The target was Pks2, an actinomycete polyketide synthase, represented by a sequence that may cover just one domain. The binding site was a mostly helical surface of mixed hydrophobic and charged residues.

Target: MFSSSNGSGTSKFRVELNELPRDEWPARLRQLVAEQVSLILRRTVDPDRPLPEYGLDSLGALELRTRIETETGIRLAPKNVSATVRGLADHLYEQLAPDDAPAAALSSQ

Starting minibinder: PSREELRRLVEELRRFYEAGSPEYAYRALREFARRAGEEEVYRSYESLPPRAIIRILESGVEFPDQPEKRLEVLREAEEIVRRAQ

Modelled complex:
């Protein structure tokens, strides 16, 4: 089961991600988010189209964020900004990829 | 918000709901959200029956670090919403 409770330890997704080159992380994260969205909406979505346009309501949005936390261990902040698959994946990348560059102005979360 | 803050909110909402005062429950939720700086998140909760709101918030108190268990509670809350129709 893709959503089975493991309770503790590093998630299978995080192990998988750590085996990829860093430059492949954005694409893998987009794939993860798209997969979770498709489980809720039962359809493939345009990664750049706002999810509410597909009928994602407040309970669905909460479910999506909770599924992503289950898969990644990252708790997404509840935000007012309309989210897309790409936007959510970019947020996840910012959380997972500590940056040596002066990213404080870009990644203020 | 802290686990203790959420526990106090859940307890207050439950008291208002059990007393038959759902409007006071919604007001308490709005006030909590304002103090926490999360008004947009909790505004979306105002469309839900109080029992669903209480159950969702309880899961945050009971399972703060177990998102899979919180997801199971969300499925229960969806059923509560469906039955309220």
């Amino acid at each position: 089961m893709f959503s089975s409770s493991n309770g503790s330890g590093t998630s299978k997704f995080r192990v998988e991600l750590n085996e990829l080159p860093r430059d492949e992380w954005p694409a893998r994260l987009r794939q993860l988010v798209a997969e979770q969205v498709s489980l809720i909406l039962r359809r493939t979505v345009d990664p750049d189209r706002p999810l509410p346009e597909y009928g994602l309501d407040s309970l669905g949005a909460l479910e999506l964020r909770t599924r992503i936390e289950t898969e990644t261990g990252i708790r997404l902040a509840p935000k007012n900004v309309s989210a897309t698959v790409r936007g959510l994946a970019d947020h996840l990348y910012e959380q997972l990829a500590p940056d040596d560059a002066p990213a404080a102005a870009l990644s203020s979360q | 918000p802290s686990r203790e803050e959420l526990r106090r909110l859940v307890e207050e909402l439950r008291r208002f709901y059990e007393a038959g005062s759902p409007e006071y429950a919604y007001r308490a939720l709005r006030e909590f959200a304002r103090r926490a700086g999360e008004e947009e998140v909790y505004r979306s909760y105002e469309s839900l029956p109080p029992r669903a709101i209480i159950r969702i918030l309880e899961s945050g108190v009971e399972f703060p670090d177990q998102p899979e268990k919180r997801l199971e509670v969300l499925r229960e809350a969806e059923e509560i919403v469906r039955r309220a129709q």

The site ran from target Leu59 and Leu62 past Glu63, Thr66 and Arg67 to Glu69 and Thr70, with Arg75 and Pro78 beyond. The 85-residue binder met it mainly through its fifth helix. Each round tested one replacement in the best design so far. All structures and binding effects described here were computed, and confirming them would take experiments.

## Round 1: E40Y

E40Y, in the binder's third helix, ranked lower than the starting design. Glu40 had no steady contact with the target, yet with tyrosine the binder could not be placed confidently. The contacts did not explain the decline.

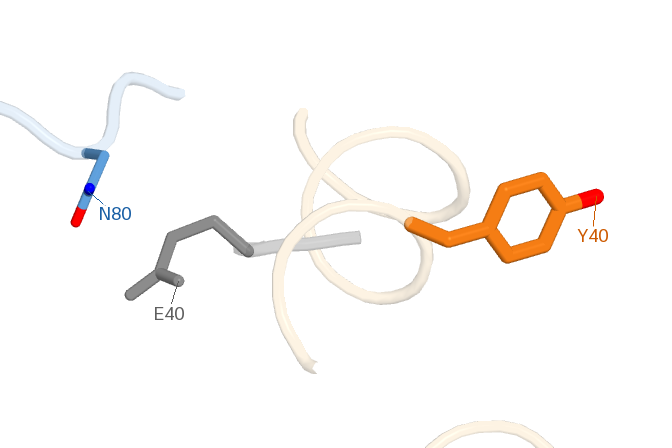
E40Y overlaid on the earlier pose near target Asn80, with the old side chain gray, the new one orange and target residues blue. Throughout, dashed lines are the polar contacts of just the one model drawn; the text counts only contacts that most of the models share.

## Round 2: E68K

The charge reversal E68K was predicted to impair binding. Glu68, in the binder's fifth helix, had rested against target Thr70, whereas the lysine variant gave no reliable complex. A positive charge may have suited this end of the helix poorly.

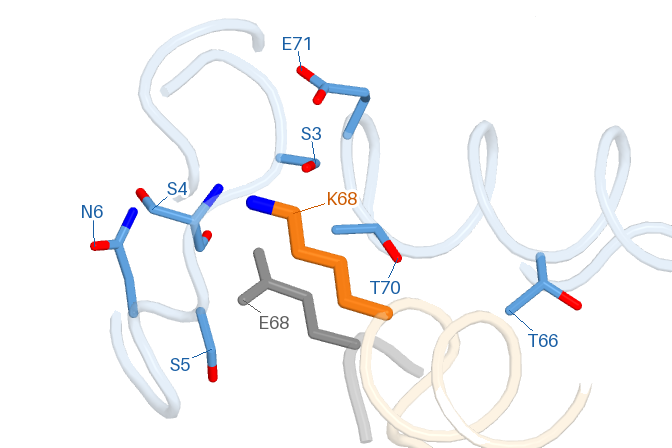
E68K overlaid on the earlier pose, with target Thr66, Thr70 and Glu71.

## Round 3: D65E

The calculation disfavored D65E. Asp65 lay in a binder loop and only grazed target Arg75. Glutamate kept the charge and added a methylene group, but left the binding mode uncertain, perhaps because the loop preferred the shorter side chain.

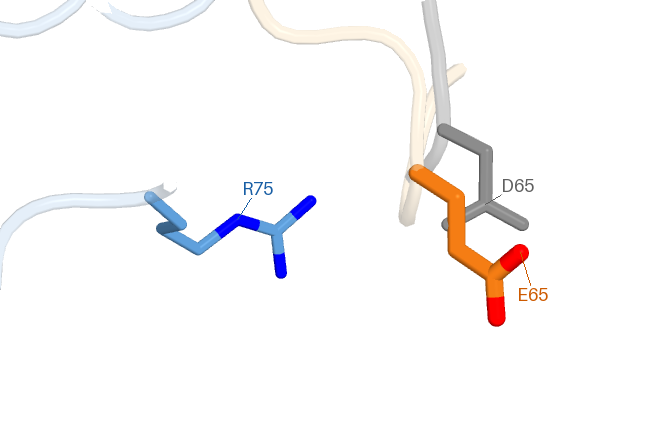
D65E superimposed on the earlier pose beside target Arg75.

## Round 4: L48R

Predicted binding was weaker with L48R. The binder's loop residue Leu48 had lightly brushed target Leu59, and with arginine no dependable arrangement emerged. A charged group was probably a poor neighbor for that hydrophobic side chain.

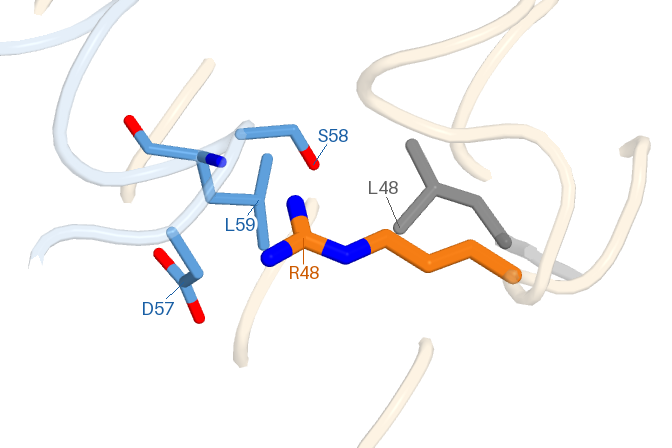
L48R overlaid on the earlier pose, with target Asp57, Ser58 and Leu59.

## Round 5: I56V

I56V underperformed in silico, so the starting design remained the best so far. Ile56, in the binder's fourth helix, only just reached target Leu59 and Leu62. The valine variant could not be placed with confidence, suggesting that even one carbon mattered to the local packing.

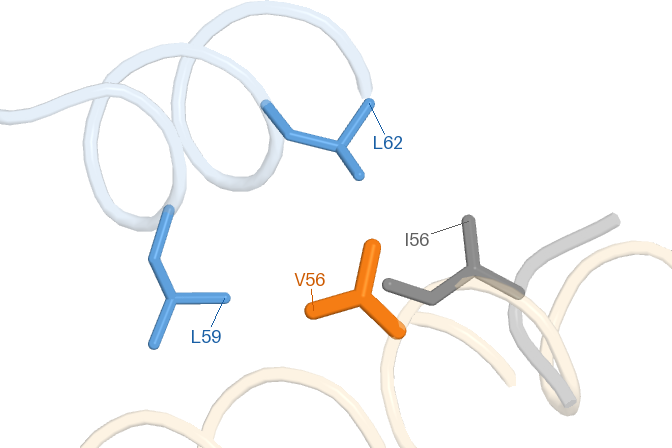
I56V with target Leu59 and Leu62.

## Round 6: E68P

E68P ranked lower than the starting design. Binder Glu68 had touched target Thr70, while the proline variant had no well-defined position on the target. Proline can strain a helix, but since lysine also fared worse, losing the glutamate itself may have been the shared cost.

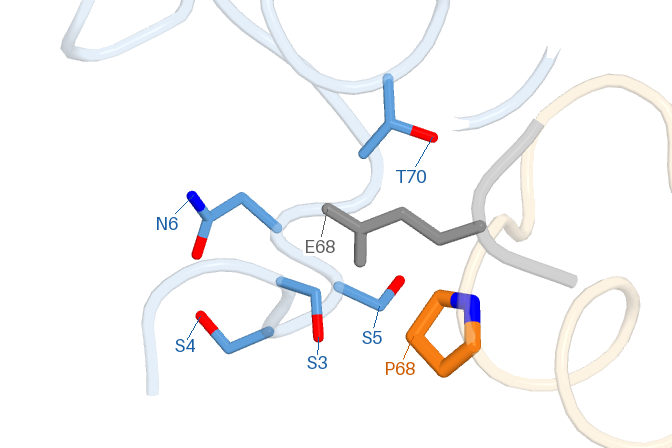
E68P overlaid on the earlier pose, with target Thr70 and Ser3 through Asn6.

## Round 7: E78R

E78R was predicted to improve binding and was carried forward. In the binder's fifth helix, Glu78 had leaned on target Leu59 while holding its negative charge near target Glu63. Arginine kept the Leu59 contact and formed a salt bridge with Glu63, plausibly turning repulsion into attraction.

Elsewhere, binder Ser44 gained a backbone hydrogen bond to target Ser58, and binder Tyr45 and Ile56 settled against target Leu62.

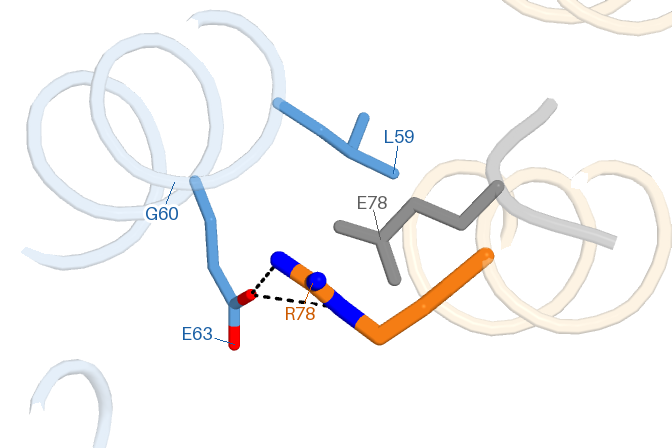
E78R with target Leu59, Gly60 and Glu63.

## Round 8: K69R

K69R left predicted binding about the same as in the E78R design and was not kept. Neither lysine nor arginine at this fifth-helix position engaged the target steadily, and the charge was unchanged.

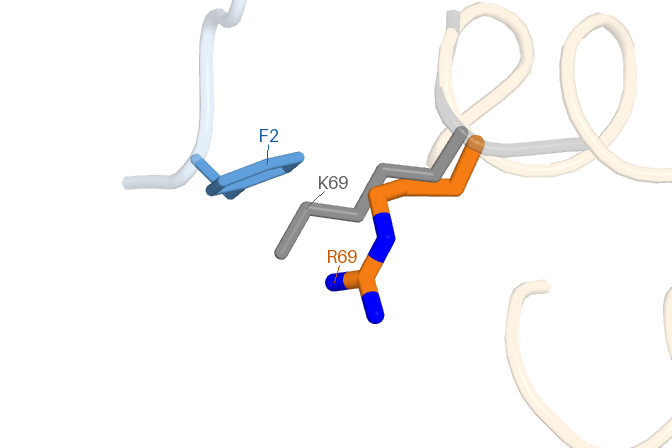
K69R with target Phe2.

## Round 9: L71D

With L71D, predicted binding was far weaker. Leu71, in the binder's fifth helix, had nestled against target Thr66 and Arg67, and aspartate left no trustworthy complex. Although an acid might seem a good partner for Arg67, the leucine probably covered the nonpolar parts of both residues, which a short, charged side chain could not do.

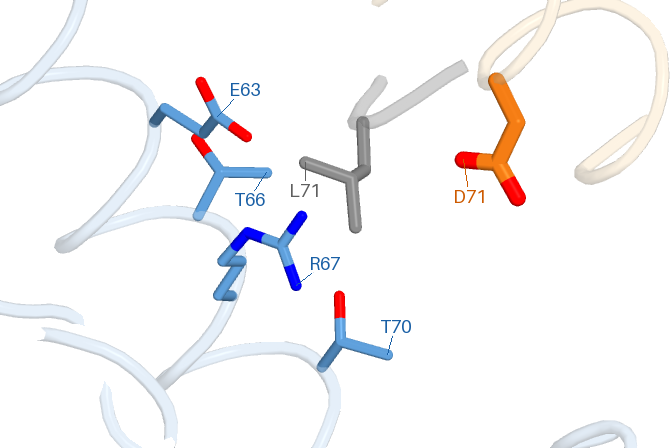
L71D overlaid on the earlier pose, with target Glu63, Thr66, Arg67 and Thr70.

## Round 10: P67L

P67L was strongly disfavored by the calculation. Pro67 had sat against target Glu69 and Thr70 at the beginning of the binder's fifth helix, and with leucine the binder's placement became uncertain. The compact, rigid proline ring may have both fitted this surface and helped define the start of the helix.

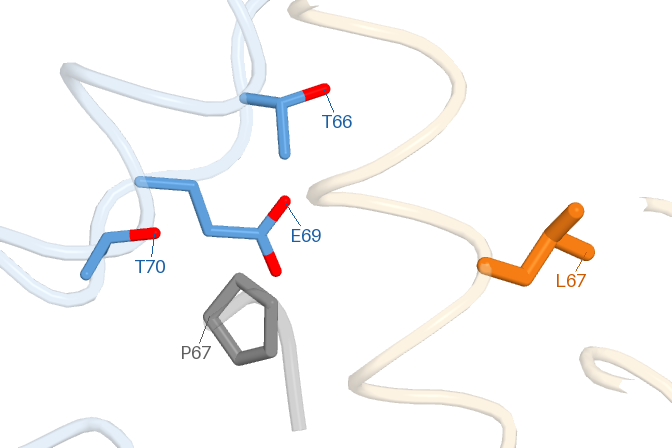
P67L superimposed on the earlier pose, with target Thr66, Glu69 and Thr70.

## Round 11: A77L

A77L ranked lower than the best design so far. Leucine at this fifth-helix position pressed against target Leu59, which alanine had hardly reached, but the binder shifted. Binder Glu40 gained a salt bridge with target Arg65, Ser44 met target Leu62, and Ser47 hydrogen-bonded to the backbone of target Ser58.

In exchange, binder Tyr45 and Ile56 left target Leu62, and binder Arg70 lost its salt bridge with target Glu69. These losses apparently outweighed the gains.

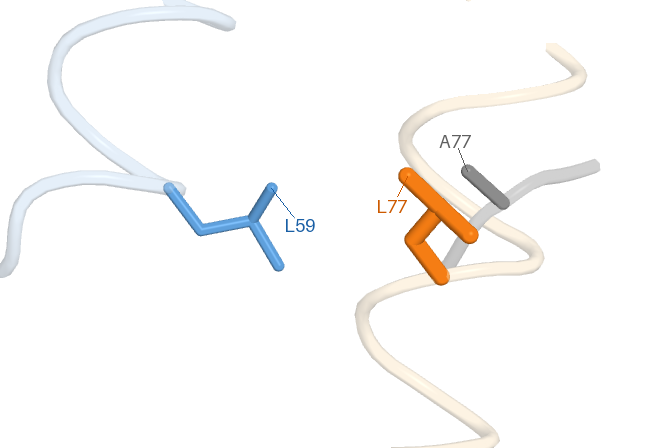
A77L beside target Leu59.

## Round 12: L74R

L74R was predicted to impair binding severely. Leu74, in the binder's fifth helix, had lain against target Leu62, Glu63 and Thr66 in the middle of the site. Arginine yielded no convincing complex despite the nearby Glu63, probably because burying its charge cost more than an ion pair could repay.

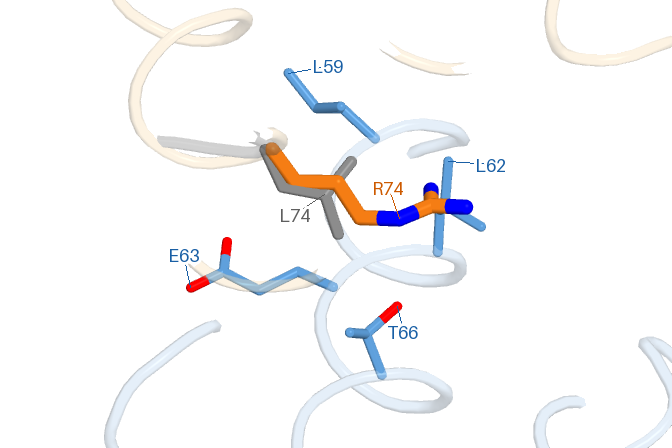
L74R overlaid on the earlier pose, with target Leu59, Leu62, Glu63 and Thr66.

## Round 13: G60E

G60E ranked far higher and joined E78R in the best design so far. Neither glycine nor glutamate at this position in the binder's fourth helix made a steady target contact, and binder Ile56 lost its packing against target Leu62, so the contacts did not explain the gain. One possibility was a steadier helix, since glutamate favors helical structure more than glycine does.

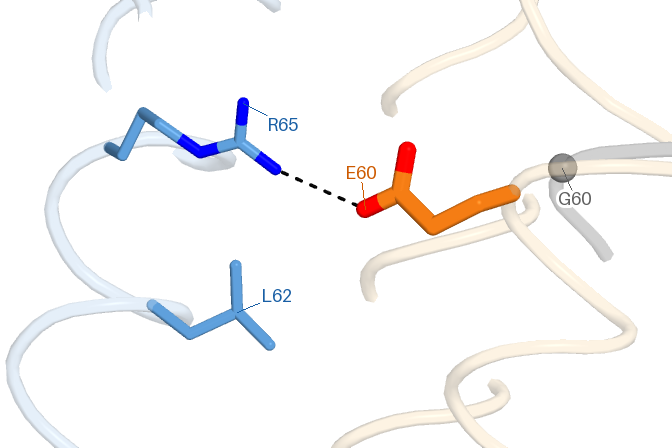
G60E with target Leu62 and Arg65.

## Round 14: P67Y

P67Y underperformed in silico by a wide margin. Binder Pro67 had touched target Glu69 and Thr70, but tyrosine kept only Thr70. Binder Glu40 gained packing and a salt bridge with target Lys79, and binder Ser47 a hydrogen bond to target Ser58, without making up the difference. As with leucine, a larger side chain seemed a poor substitute for the proline ring.

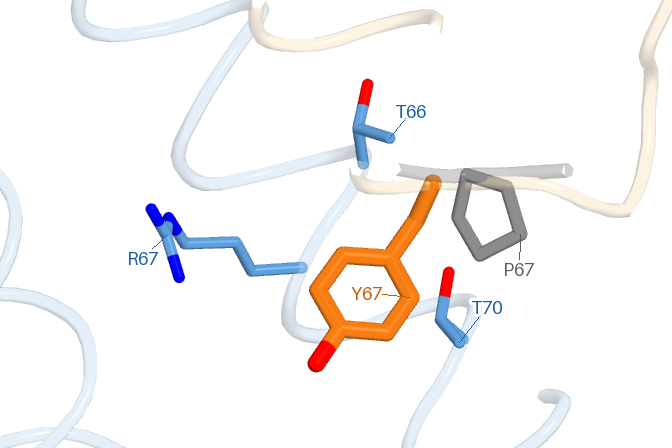
P67Y with the old binder overlaid on the new pose, near target Thr66, Arg67 and Thr70.

## Round 15: A77I

Predicted binding was stronger with A77I, which was kept alongside E78R and G60E. Isoleucine turned alanine's marginal contact with target Leu59 into direct packing. Binder Ile56 returned to target Leu62 and binder Glu60 formed a salt bridge with target Arg75, although binder Arg78 lost one it had made with target Asp57.

Leucine had also reached Leu59, so hydrophobicity alone did not account for the gain. Isoleucine's branching nearer the backbone may have fitted better, though only isoleucine was tested with Glu60 present.

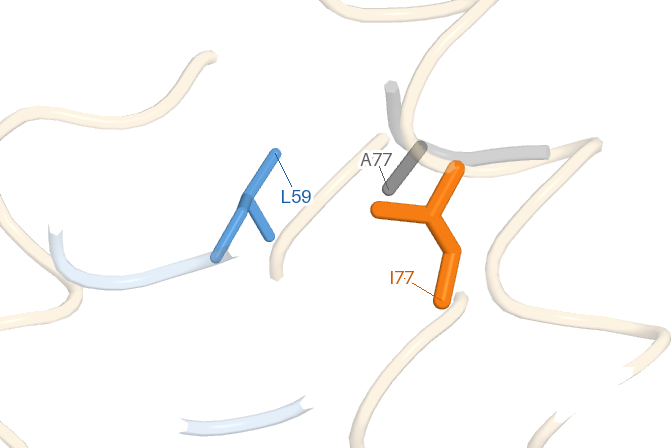
A77I beside target Leu59.

## Round 16: L71R

L71R was disfavored by the calculation and was not kept. Binder Leu71 had covered target Thr66 and Arg67. Arginine formed a salt bridge with target Glu63 and still touched Arg67, but brought like charges together there.

The binder shifted, its Glu38 and Val41 meeting target Lys79 and its Glu60 switching from target Arg75 to Arg65. Binder Pro64 lost its backbone hydrogen bond to target Arg75, and binder Pro67 left target Thr70. Together with L71D, this suggested that the position preferred a nonpolar side chain to either charge.

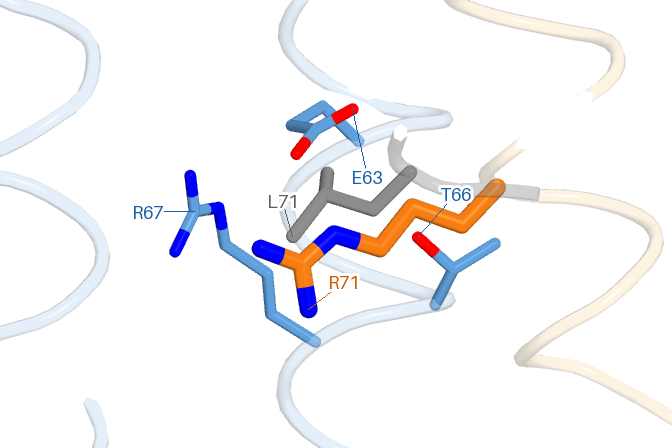
L71R with target Glu63, Thr66 and Arg67.

## The final design and what the target wanted

The best design overall combined G60E, A77I and E78R. It ranked far higher than the start, and its interface was predicted with confidence.

Final sequence: PSREELRRLVEELRRFYEAGSPEYAYRALREFARRAGEEEVYRSYESLPPRAIIRILESEVEFPDQPEKRLEVLREIREIVRRAQ

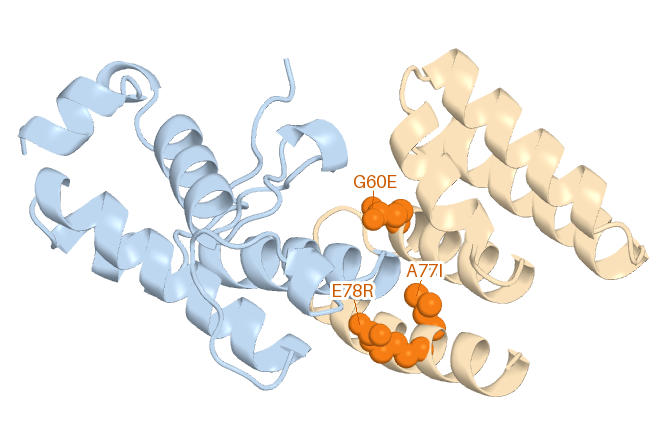
The whole final complex, with the target pale blue, the binder pale orange and the side chains that differ from the start as orange spheres.

The predictions favored a nonpolar face on the binder's fifth helix: compact Pro67 against target Glu69 and Thr70, Leu71 against target Thr66 and Arg67, and Leu74 against target Leu62 and Glu63. Binder Ile77, Val81 and Leu48 gathered around target Leu59, while binder Ile56 and Val41 covered target Leu62 and Pro78, respectively.

Around this face, the favored design paired opposite charges: binder Arg78 with target Glu63, binder Arg70 with target Glu69, and binder Glu60 with target Arg75, although Glu60 was favored before that bridge appeared. Binder Pro64 added a backbone hydrogen bond to the same arginine.

The calculations argued against charged replacements for binder Leu48, Leu71 or Leu74, bulky ones for Pro67, an acid at position 78 and leucine at 77. They also preferred Glu40, Ile56, Asp65 and Glu68 to the alternatives tried. Overall, they favored matching the target's charges and extending the packing on its Leu59 without displacing the binder.